The target was a thioredoxin-like fold domain-containing protein.

Target sequence: MSEESEKYEIIMLTQDGCGHCANAKNILKEKIDSGKIIVMDVIKDNQALDLANKYNVRGVPAIILKDKVTQLTESCELSLDGSKIVCKDKEVKL

Starting nanobody sequence, numbered sequentially along the chain: EVQLVESGGGVVQPGGSLRLSCAASGSGRGFEISAWYRQAPGKQRELVALIDDDGNTESADSVKGRFTISRVNAKDTVYLQMNSLRPEDTALYYCYMSSDGSPIIEIYWGQGTLVTVSS

A model of the two together, with the target as the first chain:
Amino acid sequence: MSEESEKYEIIMLTQDGCGHCANAKNILKEKIDSGKIIVMDVIKDNQALDLANKYNVRGVPAIILKDKVTQLTESCELSLDGSKIVCKDKEVKL
Amino acid sequence: EVQLVESGGGVVQPGGSLRLSCAASGSGRGFEISAWYRQAPGKQRELVALIDDDGNTESADSVKGRFTISRVNAKDTVYLQMNSLRPEDTALYYCYMSSDGSPIIEIYWGQGTLVTVSS
Repeated sequence: MSEESEKYEIIMLTQDGCGHCANAKNILKEKIDSGKIIVMDVIKDNQALDLANKYNVRGVPAIILKDKVTQLTESCELSLDGSKIVCKDKEVKL
Repeated sequence: EVQLVESGGGVVQPGGSLRLSCAASGSGRGFEISAWYRQAPGKQRELVALIDDDGNTESADSVKGRFTISRVNAKDTVYLQMNSLRPEDTALYYCYMSSDGSPIIEIYWGQGTLVTVSS
């Protein structure tokens, strides 16, 4: 496969004023601009806190990763350098 | 771990007042943003008020002039003063707090306290 992340719908949960969130947005700018990663703010976006509660997200920036085929959805972490998404049993290169 | 405990909800007549409290148990740290949300049956959750690390506040238009968010010593307790209550303020009220836990911002929310405004 040419890009592993294309199997997934990717939402990044953030909070305004979060420096690590700003850094993540900068690193992932092209994927955000192209719509491959959807950014939601846990303060402003109605759905974001609901997603955080549903998937037990305790910190931001965080990733909600949805398999486009199976619809299985889980919360994951973004690596510090922004190169991959780290989940319980897998990693997904960006 | 940190748990947020809301209190102060109850039944009150229209025009009355309530003060909601949210305390972070198990915390030895300051919080950056604290906020109150509410959700009425069959409605979307909405932001009611927030207070940032600098003490700047913001309120939803629907409660502006009636509700005031405040925070006290060590930033581990946040209040919502609710005046001139209306039946449409009836909702489950939730608090939210965030703190810088480097390398991430840690986020917390409570289970809610019920406010019922009816005669």

All structures and binding outcomes described here were computed, and none was measured experimentally.

## Variant 1

Modelling of I33L, Y96D and E106T indicated severely impaired binding relative to the starting design, the initial reference. No reliable complex emerged. In the reference, binder Tyr96 hydrogen-bonded to target Gln15 and lay against Val42, Ile43 and Leu49, while binder Ile33 met Gln15 and Ile43. A short, charged aspartate probably suited this hydrophobic patch poorly, although its effect was not isolated.

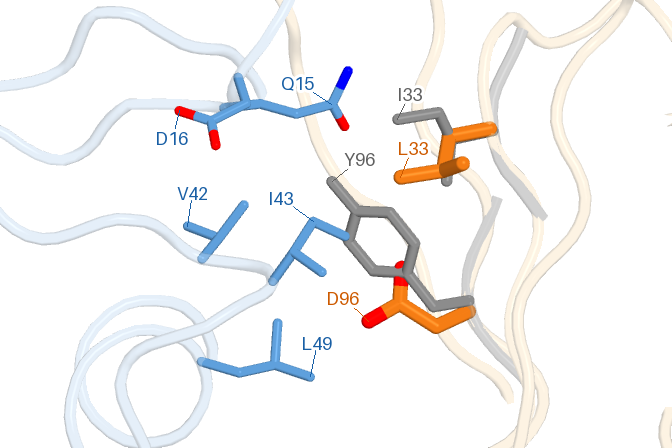
Y96D and I33L overlaid on the reference pose near Gln15, Val42, Ile43 and Leu49, with old side chains gray, new ones orange and target residues blue. Only one of the repeated predictions is pictured each time, with dashes for its possible hydrogen bonds; the description keeps to bonds found in a majority of the models.

## Variant 2

The Y96R, P103W variant showed far poorer predicted binding and could not be placed with confidence. Arginine would bring charge to the hydrophobic patch, and tryptophan would add bulk where the binder's Pro103 backbone had hydrogen-bonded to target His20. Either could have been responsible.

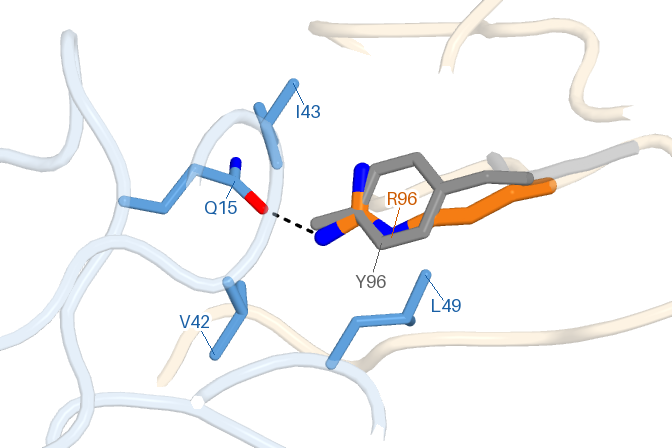
Y96R beside target Gln15, Val42, Ile43 and Leu49.

## Variant 3

Against the target, I33T with I107L made for an essentially unchanged binder in the model, so the reference stayed. Binder Thr33 kept target Ile43 but lost Gln15. Binder Leu107 preserved the backbone hydrogen bond to target Arg58 and added Gly59 to its Arg58 and Val60 contacts. Elsewhere, binder Asp100 gained a hydrogen bond to target His20, while binder Tyr37 and Gln44 lost theirs to Val42 and Asn46. Gains and losses may have cancelled.

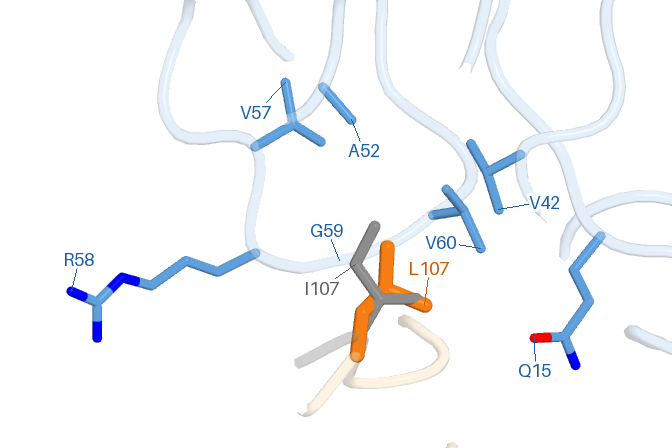
I107L with target Val57, Arg58, Gly59 and Val60.

## Variant 4

All told, the Y96I, I104Q, I105H variant was predicted to bind more weakly. Binder Ile96 touched only target Leu49, giving up the Gln15 hydrogen bond and the Val42 and Ile43 contacts. Binder His105 retained its backbone bond to target Val60 but traded packing there for Gln15. Binder Gln104 gained a hydrogen bond to the target's Pro61 backbone, apparently too little to offset these losses.

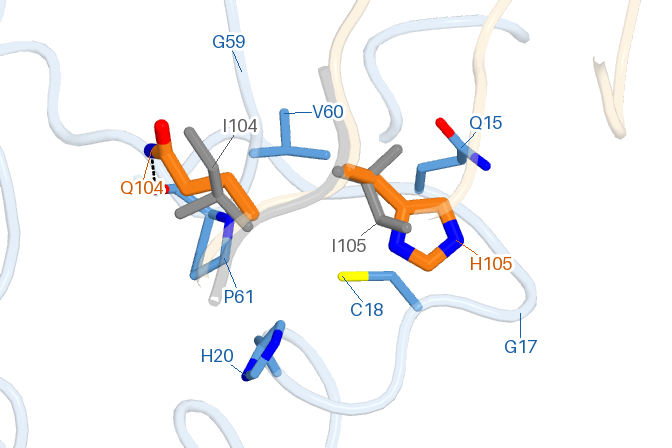
I105H and I104Q near target Gln15, Cys18, Val60 and Pro61.

## Variant 5

I33F, S98A and P103L together appeared highly detrimental to predicted binding, leaving no dependable pose. Alanine removed the hydroxyl of binder Ser98, a hydrogen-bonding partner of target Gln15. Phenylalanine may also have crowded Gln15 and Ile43, and leucine may have loosened the binder loop beside His20.

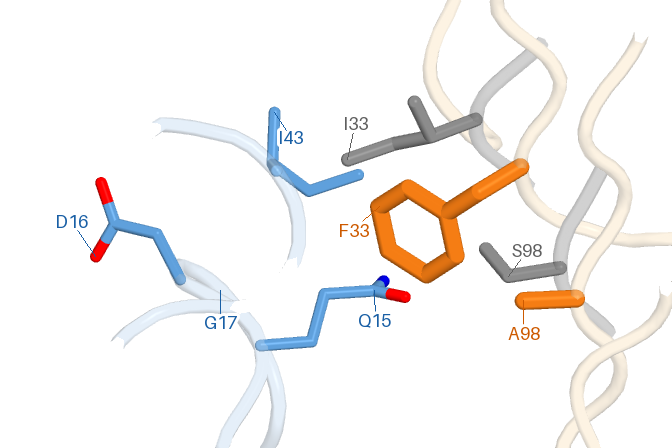
I33F and S98A near target Gln15 and Ile43.

## Variant 6

The Y96N, S102H variant was expected to bind much worse, and its position on the target was unresolved. Binder Ser102 had only grazed target His20. The likelier cause was therefore asparagine's inability to cover the hydrophobic patch as Tyr96 had, though a clash from histidine remained possible.

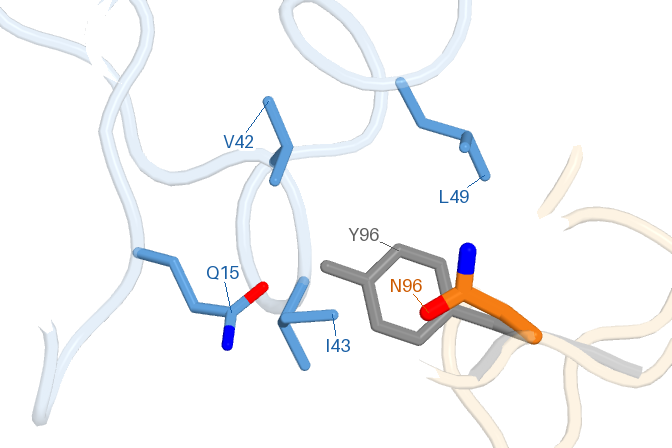
Y96N facing target Gln15, Val42, Ile43 and Leu49.

## Variant 7

Modelling of I105L with I107L indicated improved binding, and this variant became the reference. Binder Leu105 kept target Cys18 and Val60 and also reached Gln15, while binder Leu107 added Gly59. Both backbone hydrogen bonds, to Val60 and Arg58, persisted. The shifts elsewhere matched variant 3, including the new bond from binder Asp100 to target His20. Leucine, which branches farther from the backbone than isoleucine, may have fitted this surface more closely. The comparison pointed toward I105L, but I33T could have masked a benefit of I107L earlier.

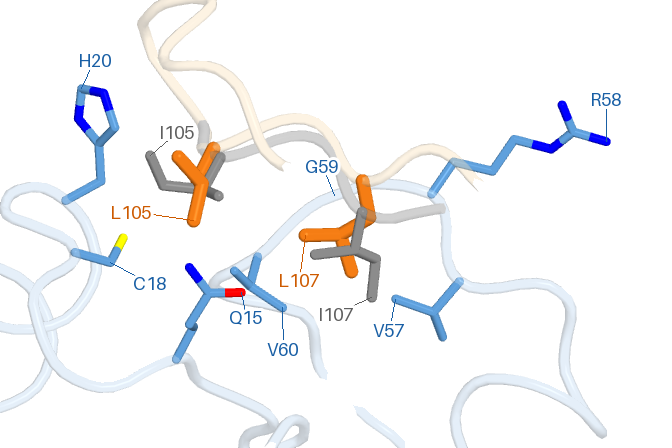
I105L and I107L against target Gln15, Cys18, Arg58, Gly59 and Val60.

## Variant 8

The S98Y, I104P, L105N variant showed far poorer computed binding, with no credible docking arrangement. Tyrosine may have been too large for binder Ser98's place beside target Gln15, and asparagine removed Leu105's nonpolar surface. Proline could also have distorted the adjoining backbone, which paired with target Val60.

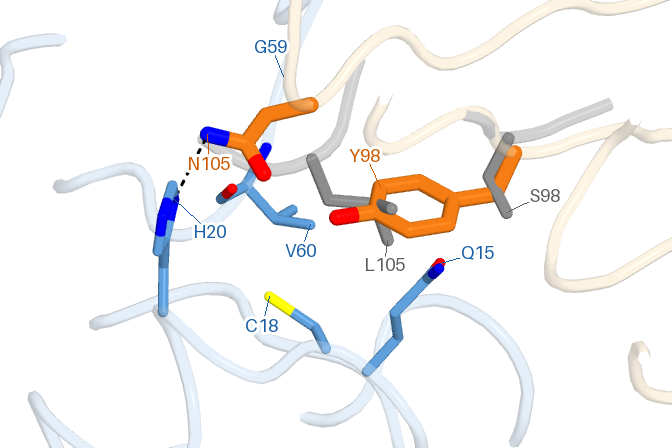
L105N and S98Y near target Gln15, Cys18 and Val60.

## Variant 9

Against the target, L50E, S102T and I104P made for a much worse predicted binder, whose placement was uncertain. Binder Leu50 and Ser102 had made only marginal contact with target Ile43 and His20, whereas Ile104 had rested against Gly59 and Val60. Proline at 104, shared with variant 8, was thus a plausible but unproven cause.

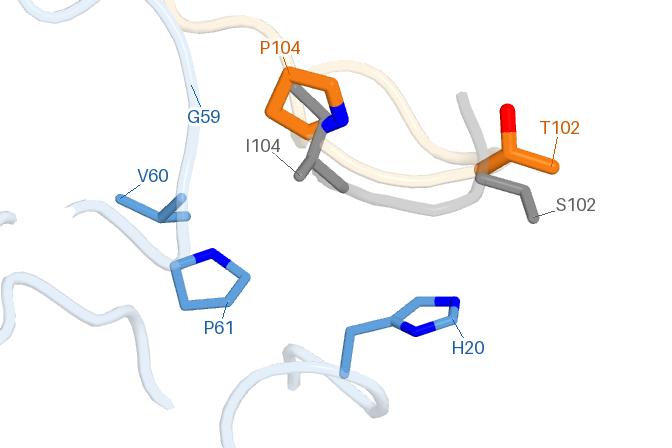
I104P and S102T with target His20, Gly59, Val60 and Pro61.

## Variant 10

Overall, the Y96S, L105S variant was modelled as binding far more weakly. Binder Ser96 made no lasting contact, losing target Gln15 and Ile43. Binder Ser105 kept Cys18 and the backbone bond to Val60 but no longer packed against Gln15 or Val60. The small side chains probably left both sites underfilled.

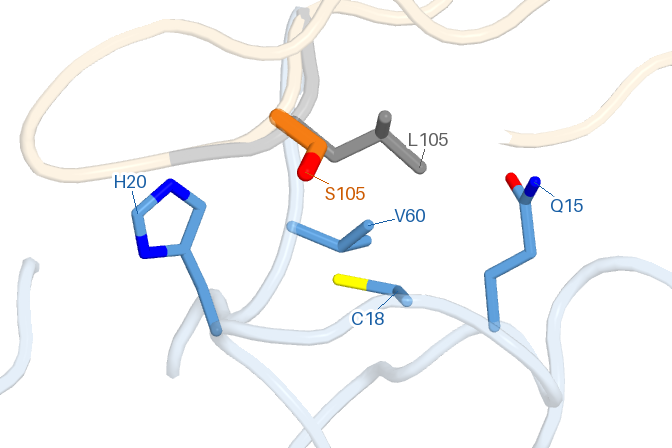
L105S beside target Gln15, Cys18 and Val60.

## Variant 11

L105R with L107I appeared detrimental to modelled binding. Binder Arg105 kept leucine's contacts and added hydrogen bonds to target Gln15 and the Gly17 backbone. However, binder Ile107 lost its packing against target Arg58, and binder Asp100 lost its bond to His20. These losses, or the cost of partly burying a charge, may have outweighed the new bonds.

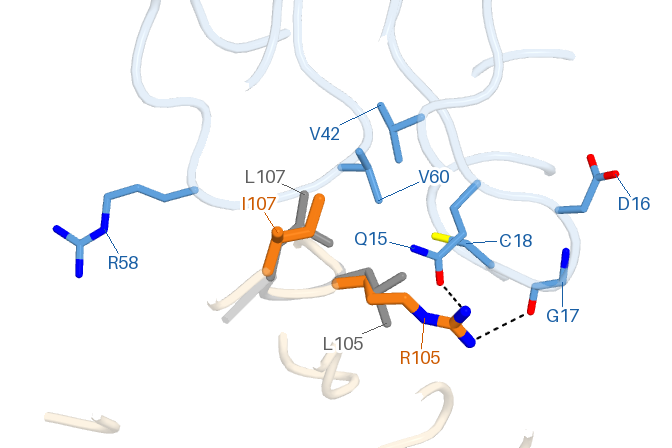
L105R and L107I near target Gln15, Gly17, Arg58 and Val60.

## Variant 12

The D100N, E106D variant was predicted to bind worse. Binder Asp100 had touched and hydrogen-bonded to target His20, but Asn100 held no stable contact. Binder residue 106 remained peripheral to target Arg58 and Gly59. This suggested that His20 favored a carboxylate over a neutral amide, although E106D could have contributed.

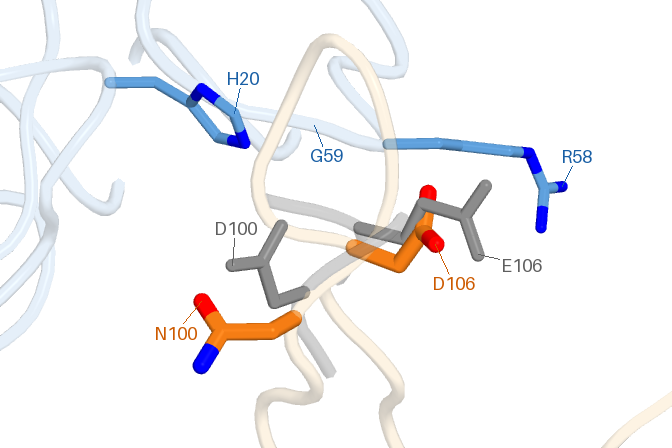
D100N and E106D with target His20, Arg58 and Gly59.

## Variant 13

Modelling of L105F with L107F indicated greatly impaired binding. Both backbone hydrogen bonds survived, but neither ring packed against target Val60. Binder Phe105 left Gln15 for Gly17 and His20, Phe107 reached Val57, and binder Ile33 lost Gln15. The rings were probably too bulky for the spaces leucine had filled.

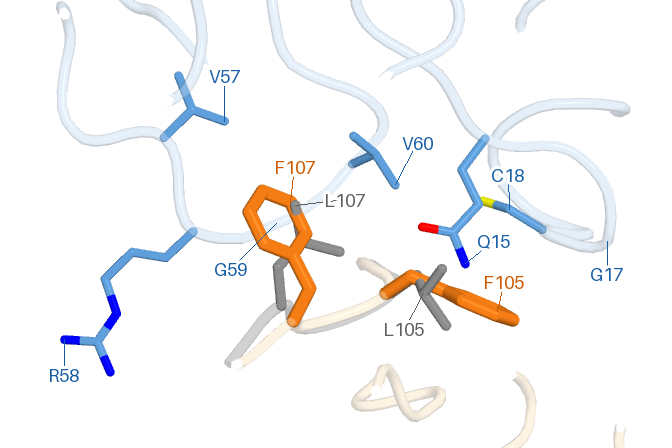
L105F and L107F near target Gly17, Cys18, Val57 and Val60.

## Variant 14

The L50F, L107V variant showed much poorer predicted binding. Binder Phe50 had no persistent target contact, and binder Val107 lost Gly59 while retaining Arg58 and Val60. Binder Tyr96 and Trp109 even gained contacts with target Val42 and Ala52. These modest changes did not explain so large a decline.

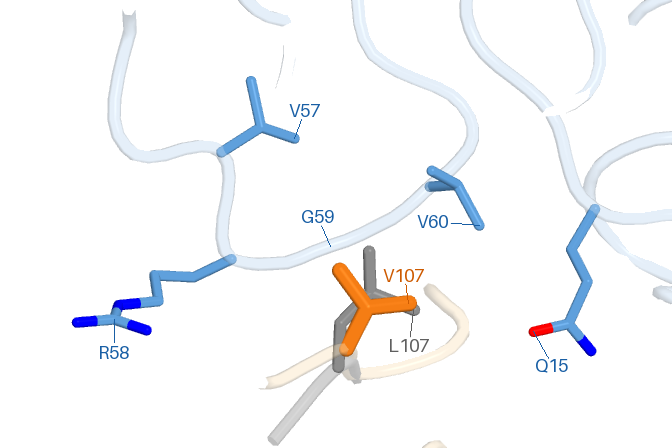
L107V beside target Arg58, Gly59 and Val60.

## Variant 15

Against the target, I33K, D100L and E106P made for a far worse computed binder, and no convincing complex formed. Lysine introduced charge where binder Ile33 had met target Gln15, and leucine removed the carboxylate bonded to target His20. Proline may also have disrupted the binder strand between Leu105 and Leu107. Their contributions could not be separated.

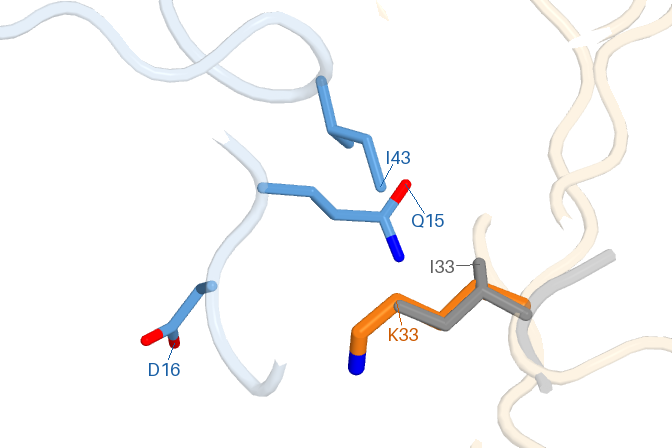
I33K near target Gln15, Asp16 and Ile43.

## Variant 16

Taken together, E32V, D100E and P103V were predicted to strengthen binding, and this variant became the reference. Binder Val32 contacted target Gly17, where glutamate had held no contact, and binder Ile33 regained Ile43. Binder Glu100 preserved the interaction with target His20. Binder Val103 kept proline's contact with target Leu80 but lost the backbone bond to His20, which binder Ser102 now formed. Added nonpolar contact and a readjusted loop may both have helped.

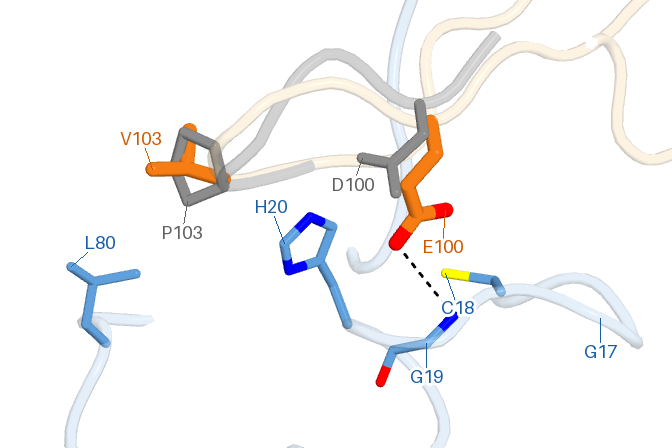
D100E and P103V with target Gly17, His20 and Leu80.

## Design preferences of the target

The best design was variant 16, which carried E32V, D100E, P103V, I105L and I107L and was predicted to bind far better than the start, with a confidently modelled interface.

Final sequence: EVQLVESGGGVVQPGGSLRLSCAASGSGRGFVISAWYRQAPGKQRELVALIDDDGNTESADSVKGRFTISRVNAKDTVYLQMNSLRPEDTALYYCYMSSEGSVILELYWGQGTLVTVSS

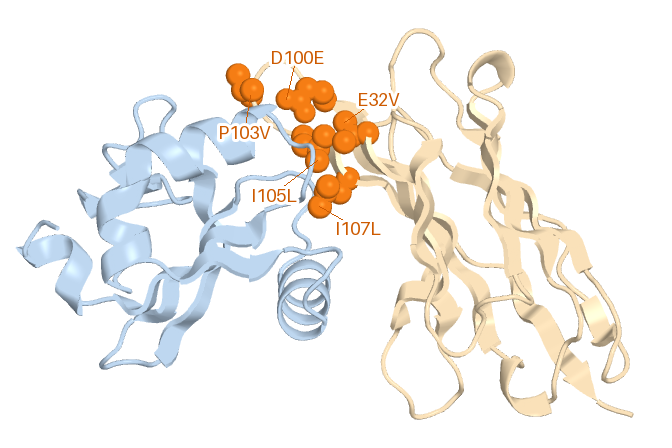
The final complex, with the target pale blue, the binder pale orange and side chains differing from the start as orange spheres.

The predictions favored a binder CDR3 strand whose backbone paired with target Val60 and Arg58 through positions 105 and 107, with leucine at both and Ile104 alongside. They also favored Tyr96 and Ser98 bonded to target Gln15, Ile33 and Tyr96 against Ile43, and an acidic residue at 100 facing His20. Binder Val32 and Val103 covered target Gly17 and Leu80, while framework Tyr37, Arg45 and Trp109 surrounded Leu49.

The predictions disfavored replacing binder Tyr96, placing polar or charged residues at 105, aromatic rings at 105 and 107, proline at 104 or 106, and removing the charge at 100. Extra hydrogen bonds did not ensure better predicted binding. Because every variant combined mutations, these single-position preferences remained inferences.